Editing a nanobody against DnaK suppressor protein

The target is DnaK suppressor protein from Planctomycetota.

Target sequence: MKNESLKKEELEQFRKELLALRERLSGNVRYLTQAALNQNEEGLAGRAGSSIHPAELGSDNYEQEFTLSLVENEKEVLERVDAALKAIEEGTYGKCEMCGQRIPKIRLKAIPYATTCVKCAEESERQASRSE

Starting nanobody, numbered sequentially like the target: QLQLVESGGGLVQAGGSMRLSCAASGSISGYIMGWHRQAPGKQRELVAAIVGDNPVYDDSVKGRFTISRDNTKNTVYLQMNSLKVEDTAVYYCARSPSYSFGPKYWGQGTQVTVSS

Computed backbone of the complex, before any changes:
Amino acid sequence: MKNESLKKEELEQFRKELLALRERLSGNVRYLTQAALNQNEEGLAGRAGSSIHPAELGSDNYEQEFTLSLVENEKEVLERVDAALKAIEEGTYGKCEMCGQRIPKIRLKAIPYATTCVKCAEESERQASRSE
Amino acid sequence: QLQLVESGGGLVQAGGSMRLSCAASGSISGYIMGWHRQAPGKQRELVAAIVGDNPVYDDSVKGRFTISRDNTKNTVYLQMNSLKVEDTAVYYCARSPSYSFGPKYWGQGTQVTVSS
């Protein structure tokens, strides 16, 4: 297939995937946020019938911090999904926002919310690592 | 830090098969795992990725290559069948977070050479 532009059918398929992903991630964020808050509110008492120390098994506190980290990651993906849906509406979906070149279709199949090609994505990650 | 080590490359005749492995020193669960390749003089290109249990392929390898993962062994595989001379490249394993724009960790690569 020539990769100069996405066909109308391909754009609609990606749009459907992005909408389905948005729905799933929104549910995950709601669920994970509630799970983290419930664990905070109830503490360990209701589940601490075992003799296993929480720190030794990645304790409920560790599990809560890990769960909250997952919520933050899913929110970031949601924001990018919304941006990708907007790009479809605006006719820019599939173009790298940094260099303007076409994003390969396989990359969009793997990451429908991708806004950059792999090269530009690597440059962004390298830049972020330096600033830390 | 996380290490990815590819193995299984080598010389194979056109039409032949080869299986690549990528062993990770840490968890691959929850990440996008991908196989990229770089032929001489060309840019590195993604040829297969697995998102959860859902594989995706470049059109040039679809039907010939199969990506799979074993999260209990932290290992990703690429089964390559019906190999062609144009599949000759260094193959790299990569791990990407789902929220990231690109791979954060790369292996050192394994050479695959397909002879006519």
């Amino acid at each position: 297939m020539k990769n100069e532009s996405l066909k109308k059918e391909e754009l609609e398929q990606f749009r459907k995937e992005l909408l389905a992903l948005r729905e799933r991630l929104s549910g995950n964020v709601r669920y994970l946020t509630q799970a983290a808050l419930n664990q905070n509110e109830e503490g360990l008492a209701g589940r601490a019938g075992s003799s296993i120390h929480p720190a030794e098994l990645g304790s409920d506190n560790y599990e809560q911090e890990f769960t909250l980290s997952l919520v933050e990651n899913e929110k970031e993906v949601l924001e990018r999904v919304d941006a990708a849906l907007k790009a479809i509406e605006e006719g820019t979906y599939g173009k790298c926002e940094m260099c303007g070149q076409r994003i390969p279709k396989i990359r969009l199949k793997a990451i429908p919310y991708a806004t950059t090609c792999v090269k530009c994505a690597e440059e962004s990650e390298r830049q972020a690592s330096r600033s830390e | 830090q996380l290490q990815l080590v590819e193995s299984g490359g080598g010389l194979v005749q056109a039409g032949g098969s080869m299986r690549l492995s990528c062993a990770a020193s840490g968890s691959i669960s929850g990440y996008i795992m991908g196989w990229h390749r770089q032929a001489p003089g060309k840019q590195r290109e993604l040829v297969a990725a697995i998102v959860g249990d859902n594989p995706v392929y470049d059109d040039s390898v679809k039907g010939r290559f199969t990506i799979s993962r074993d999260n209990t062994k932290n290992t990703v595989y690429l089964q390559m069948n019906s190999l062609k001379v144009e599949d000759t490249a260094v193959y790299y394993c990569a791990r990407s977070p789902s929220y990231s724009f690109g791979p954060k960790y790369w292996g050192q690569g394994t050479q695959v050479t397909v002879s006519s």

Every structure and every judgement of binding here comes from computation, not measurement.

The first candidate is Ile32→Phe + Lys104→Asn, under which interaction with the target is predicted to be strongly disfavoured. The binder's Ile32, in CDR1, rests against target Ile111, while its Lys104, in CDR3, has no steady partner. The edited binder cannot be placed reliably, so its contacts offer no explanation, and the starting design stays.

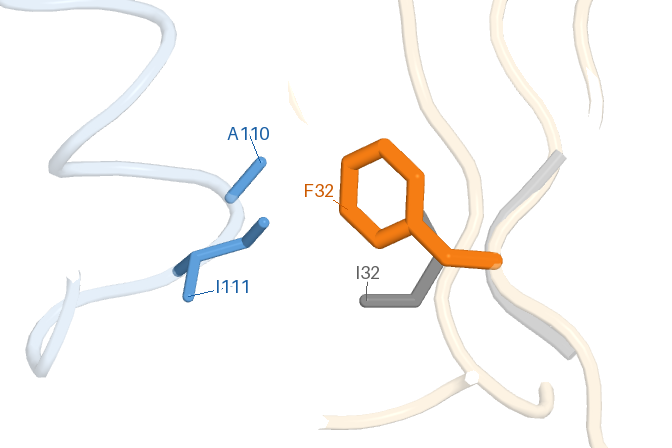
Ile32→Phe beside target Ala110 and Ile111, with the old side chain gray, the new one orange and the target's residues blue. Dashes in these pictures mark polar contacts in a single prediction; some don't hold up in repeat predictions, and the text doesn't count them.

Here is what Tyr99→Glu + Ser100→His does to this binder: it sharply lowers predicted affinity. In CDR3, Tyr99 lies against target Asn73 and Glu76 and makes a backbone hydrogen bond to Arg80, while Ser100 only brushes the target. No dependable pose emerges, but replacing a ring with an acid near Glu76 may cost packing and add repulsion.

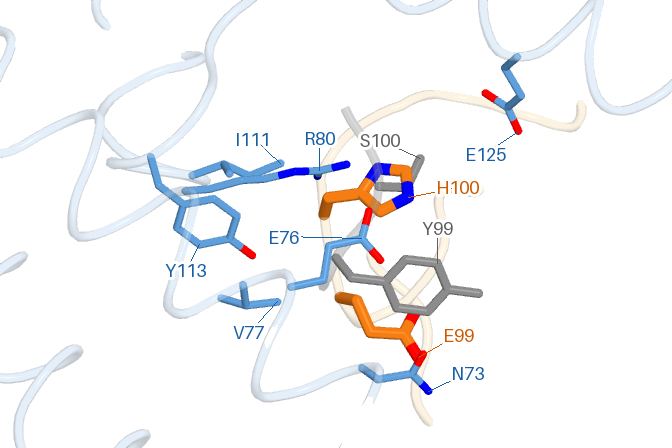
Tyr99→Glu + Ser100→His with target Asn73, Glu76 and Arg80.

For Tyr99→Gln + Ser100→Lys, the computed verdict is strongly detrimental. Again the binder's position is uncertain. Glutamine is neutral, so the loss of the ring is a more plausible common cause than charge at position 99, though the lysine may contribute.

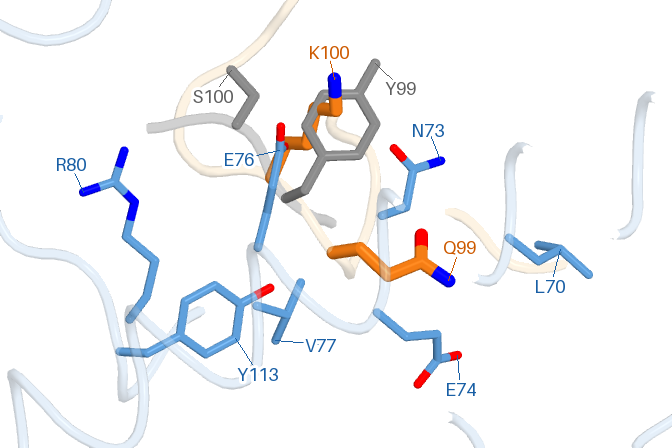
Tyr99→Gln + Ser100→Lys with target Asn73, Val77 and Arg80.

With Val56→Lys + Tyr99→Leu, predicted affinity is greatly diminished versus the best design so far. The binder's Val56, in CDR2, sits against target Lys109 and Ala110, where a lysine could meet a like charge. The ring at 99 also goes, and without a trustworthy pose both explanations remain guesses.

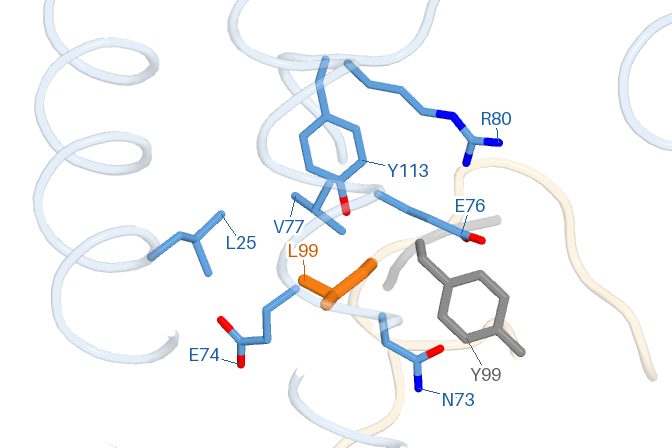
Tyr99→Leu near target Asn73, Glu76 and Arg80, with the variant laid onto the earlier design's pose.

Tyr99→Phe + Ser100→Pro leads to a large loss of predicted affinity. The ring survives this time, yet the complex cannot be modelled with confidence. Proline restricts the backbone and might distort CDR3, but this pair does not separate that from losing the tyrosine hydroxyl.

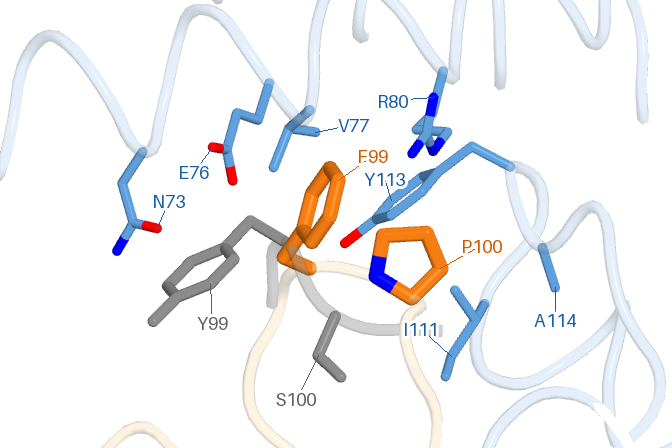
Tyr99→Phe + Ser100→Pro with target Asn73, Arg80 and Ile111.

Under Ser100→Asn + Phe101→Ile, binding is expected to be heavily disfavoured. The binder's Phe101 packs against target Arg80 and Ala121 and has a backbone hydrogen bond to Arg107. Isoleucine branches close to the backbone and may fit poorly here, although there is no reliable structure to check.

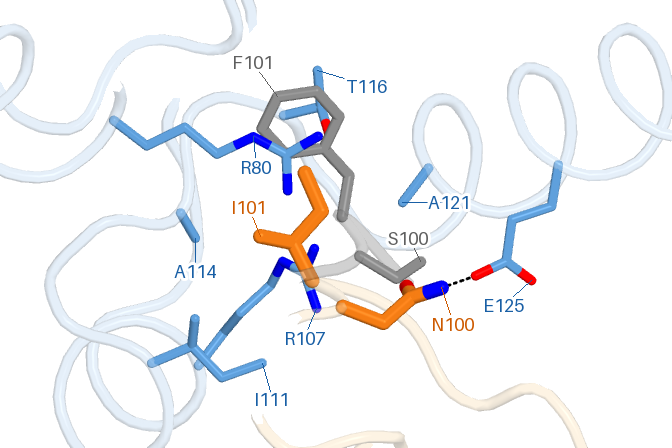
Ser100→Asn + Phe101→Ile with target Arg80, Arg107 and Ala121.

Ser100→Ile + Gly102→Ala raises the binder's predicted affinity. Both old residues merely graze the target. Now Ile100 packs against target Ala121 and Glu125, with a backbone hydrogen bond to Arg107, and Ala102 meets target Ala121 and Glu122. The added nonpolar bulk plausibly fills space along this helix. The pose shifts, and the binder's Tyr99 trades target Asn73 for a hydrogen bond to Glu125, while its Ile32 and Ser98 lose their contacts with Ile111 and Tyr113. Both edits are carried forward.

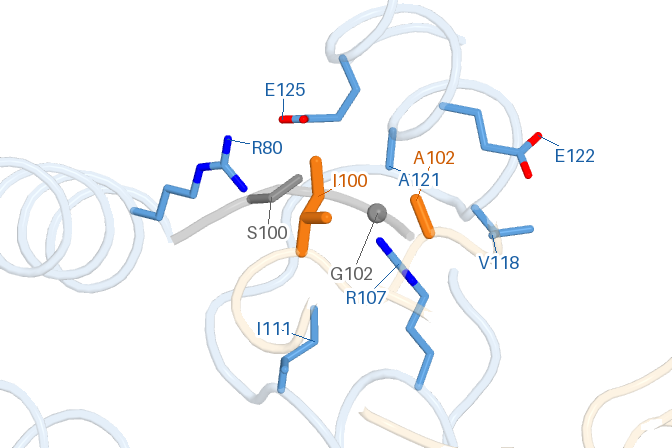
Ser100→Ile + Gly102→Ala with target Arg107, Ala121, Glu122 and Glu125.

With Tyr57→Leu + Phe101→Leu, predicted affinity improves over the best design so far. Phe101 has been lying on target Ala110 and Ile111; Leu101 instead reaches Arg80, Tyr113 and Ala114, keeping the backbone bond to Arg107. In CDR2, Leu57 gives up the tyrosine's backbone bond to target Lys109 and makes only glancing contact. The pose moves again, returning the binder's Ile32 and Ser98 to their original partners. Leucine may fit better at 101, though neither edit is tested alone. Both are kept.

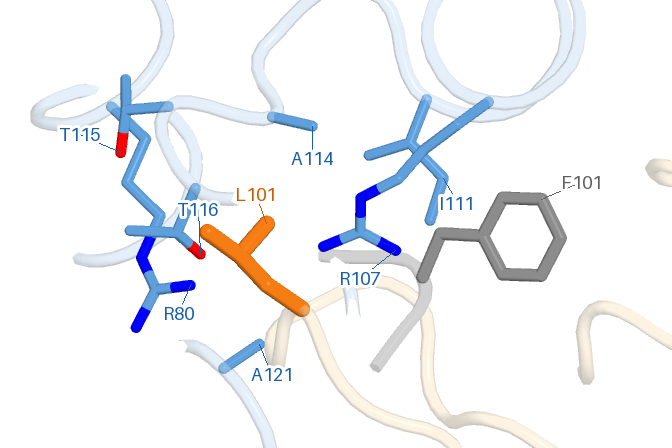
Phe101→Leu near target Arg80, Arg107 and Ala114, with the old binder laid onto the new pose.

The computed verdict on Tyr99→Gln + Ile100→Asp is strongly detrimental. Position 99 exchanges target Asn73 for Val77 and a backbone bond to Tyr113, and position 100 exchanges packing on target Glu125 for a salt bridge with Arg107. However, the binder's Ser98 loses its backbone bond to Tyr113, and its Leu101 comes away from Arg80 and Tyr113. The salt bridge apparently cannot repay that disruption.

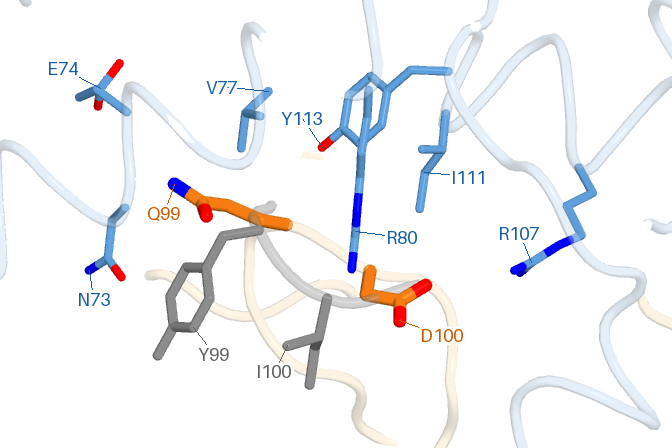
Tyr99→Gln + Ile100→Asp with target Val77, Arg107 and Tyr113.

After Tyr99→Phe + Leu101→Ile, predicted affinity stands far below that of the best design so far. With no credible pose, the fate of the contacts with target Asn73, Arg80, Tyr113 and Ala114 is unknown. Isoleucine at 101 again accompanies a large loss, suggesting that shape matters there as well as hydrophobicity.

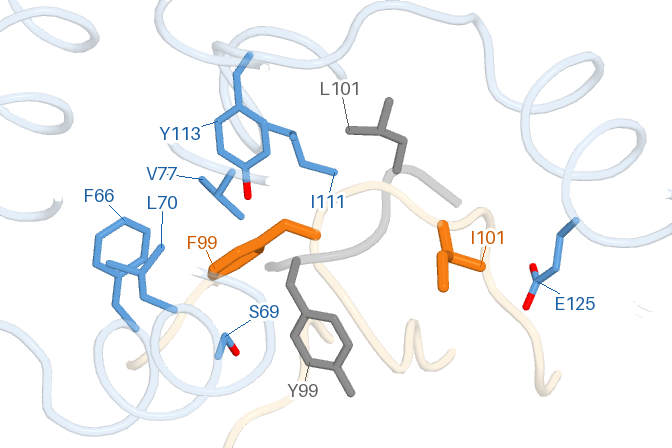
Tyr99→Phe + Leu101→Ile with target Leu70, Val77 and Tyr113.

Ser98→Tyr + Ile100→Ser gives a gain in predicted affinity. Tyr98 keeps the serine's backbone bond to target Tyr113, adds a hydrogen bond to Glu74, and lies against Glu74 and Val77. Position 100, back to serine, gives up its packing on target Glu125. The new contacts suggest that tyrosine, with a broad ring and a polar tip, supplies the gain, though the edits are not separated. Both go forward.

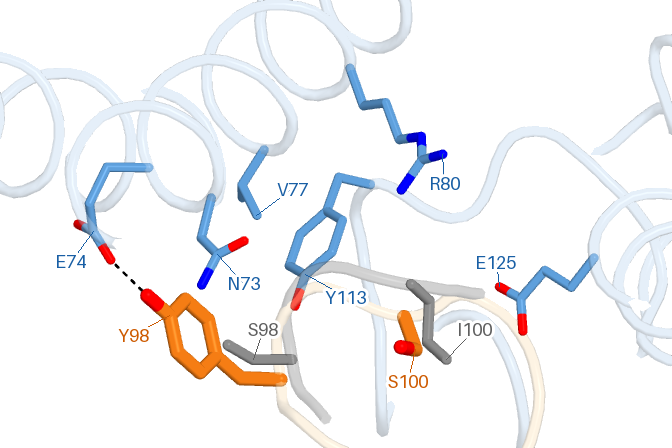
Ser98→Tyr + Ile100→Ser with target Glu74, Val77, Tyr113 and Glu125.

Under Val56→Ala + Tyr99→Phe, the modelled interaction is essentially unaffected. Phe99 keeps the tyrosine's contact with target Asn73 and its backbone bond to Arg80, while Ala56 retains target Lys109 but loses Ala110. The hydroxyl at 99 thus looks dispensable, which casts suspicion on Pro100 and Ile101 in the earlier Phe99 candidates. Neither edit is adopted.

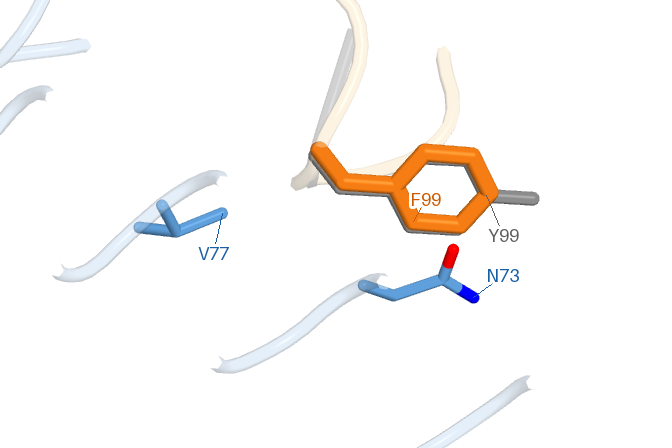
Tyr99→Phe with target Asn73 and Val77.

Here is what Ile32→Tyr + Leu101→Gly does: it greatly lowers predicted affinity. Tyr32 adds target Ala110 to the existing contact with Ile111. Gly101, lacking a side chain, loses the leucine's packing along with its backbone bonds to target Arg107 and Glu125. The binder's Tyr98 also stops packing on Glu74 and Val77, so Leu101 may help seat the surrounding loop.

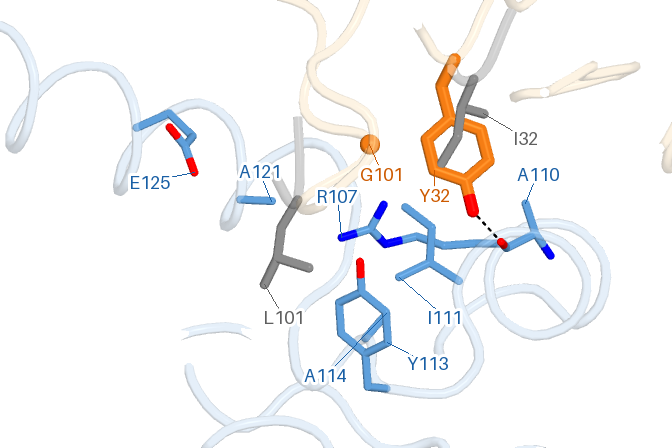
Ile32→Tyr + Leu101→Gly with target Arg107, Ala110, Ile111 and Tyr113.

For Val56→Ala + Leu101→Phe, the predicted verdict is detrimental. Ala56 here keeps both of the valine's partners. Phe101 settles on target Arg107, Ala110 and Ile111 instead of Arg80, Tyr113 and Ala114, while the binder's Ile32 loses Ile111 and its Tyr98 loses Glu74. Since Ala56 also appears in a candidate with little change, the larger ring at 101 is the likelier cause.

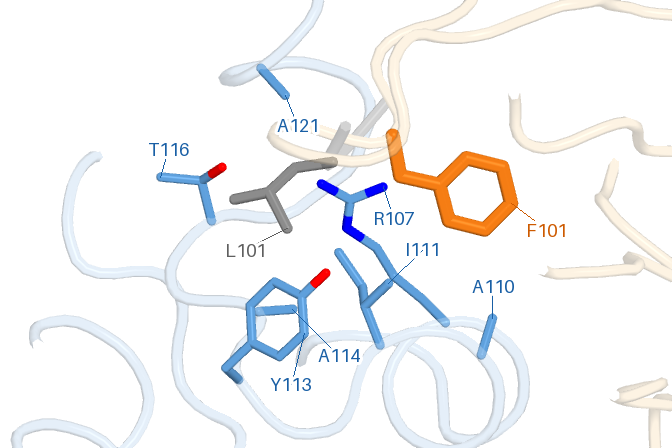
Leu101→Phe with target Arg107, Ala110 and Ile111.

Ala49→Arg + Val56→Thr brings a large loss of predicted affinity. In CDR2, Ala49 only skims target Ile106 and Ala110, so a long, charged arginine may not fit. Threonine also adds polarity where Val56 meets target Lys109 and Ala110. The binder's placement is too uncertain to distinguish these possibilities.

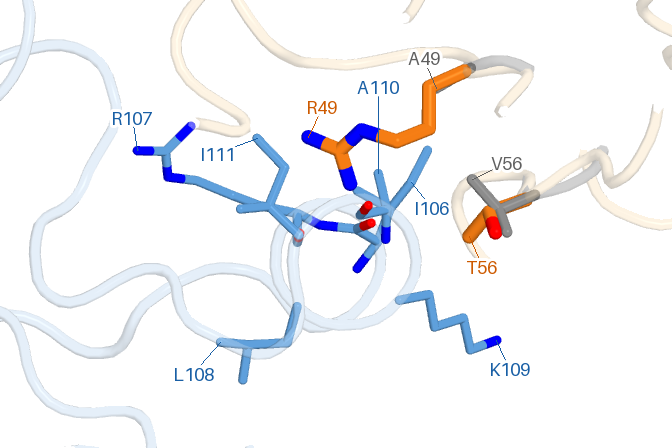
Ala49→Arg + Val56→Thr near target Ile106, Lys109 and Ala110, with the variant laid onto the earlier design's pose.

The best design overall carries Tyr57→Leu + Ser98→Tyr + Phe101→Leu + Gly102→Ala, with position 100 restored to serine. Its interface is confidently modelled, and it is predicted to bind far better than the start.

Final sequence: QLQLVESGGGLVQAGGSMRLSCAASGSISGYIMGWHRQAPGKQRELVAAIVGDNPVLDDSVKGRFTISRDNTKNTVYLQMNSLKVEDTAVYYCARSPYYSLAPKYWGQGTQVTVSS

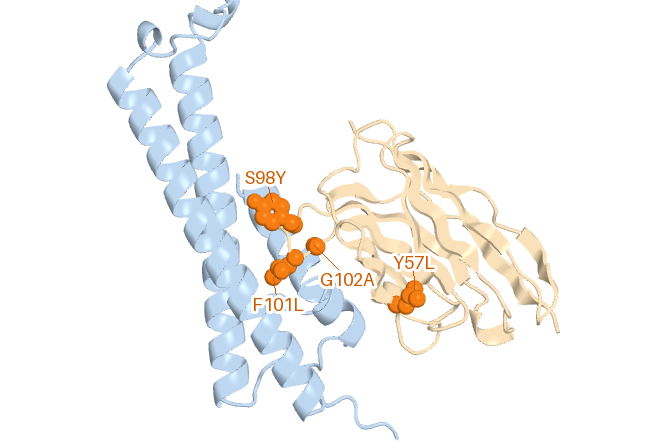
The whole final complex, with the target pale blue, the binder pale orange and the side chains that differ from the start as orange spheres.

The predictions favour a binder whose CDR3 combines close packing with backbone hydrogen bonds to target Arg80, Arg107, Tyr113 and Glu125. They favour tyrosine at 98 against target Glu74 and Val77, an aromatic ring at 99 against Asn73, leucine at 101 against Arg80, Tyr113 and Ala114, and alanine at 102 against Ala121 and Glu122. Serine suffices at 100. Around this loop, the binder's aliphatic Ile32, Leu46, Val51 and Val56 cover target Ile106, Lys109, Ala110 and Ile111. Its Asp59 forms a salt bridge with target Lys105, and its Trp106 hydrogen-bonds to target Glu122.

Because the edits come in pairs, each single-position preference is an inference. With that caution, the predictions argue against removing the ring at 99, putting isoleucine, glycine or phenylalanine in place of Leu101, introducing proline or a charge at 100, or placing long basic side chains at 49 and 56. Aromatics at 32 appear only in candidates that fare much worse. New contacts are favoured when they leave the packing of binder positions 98 and 101 intact.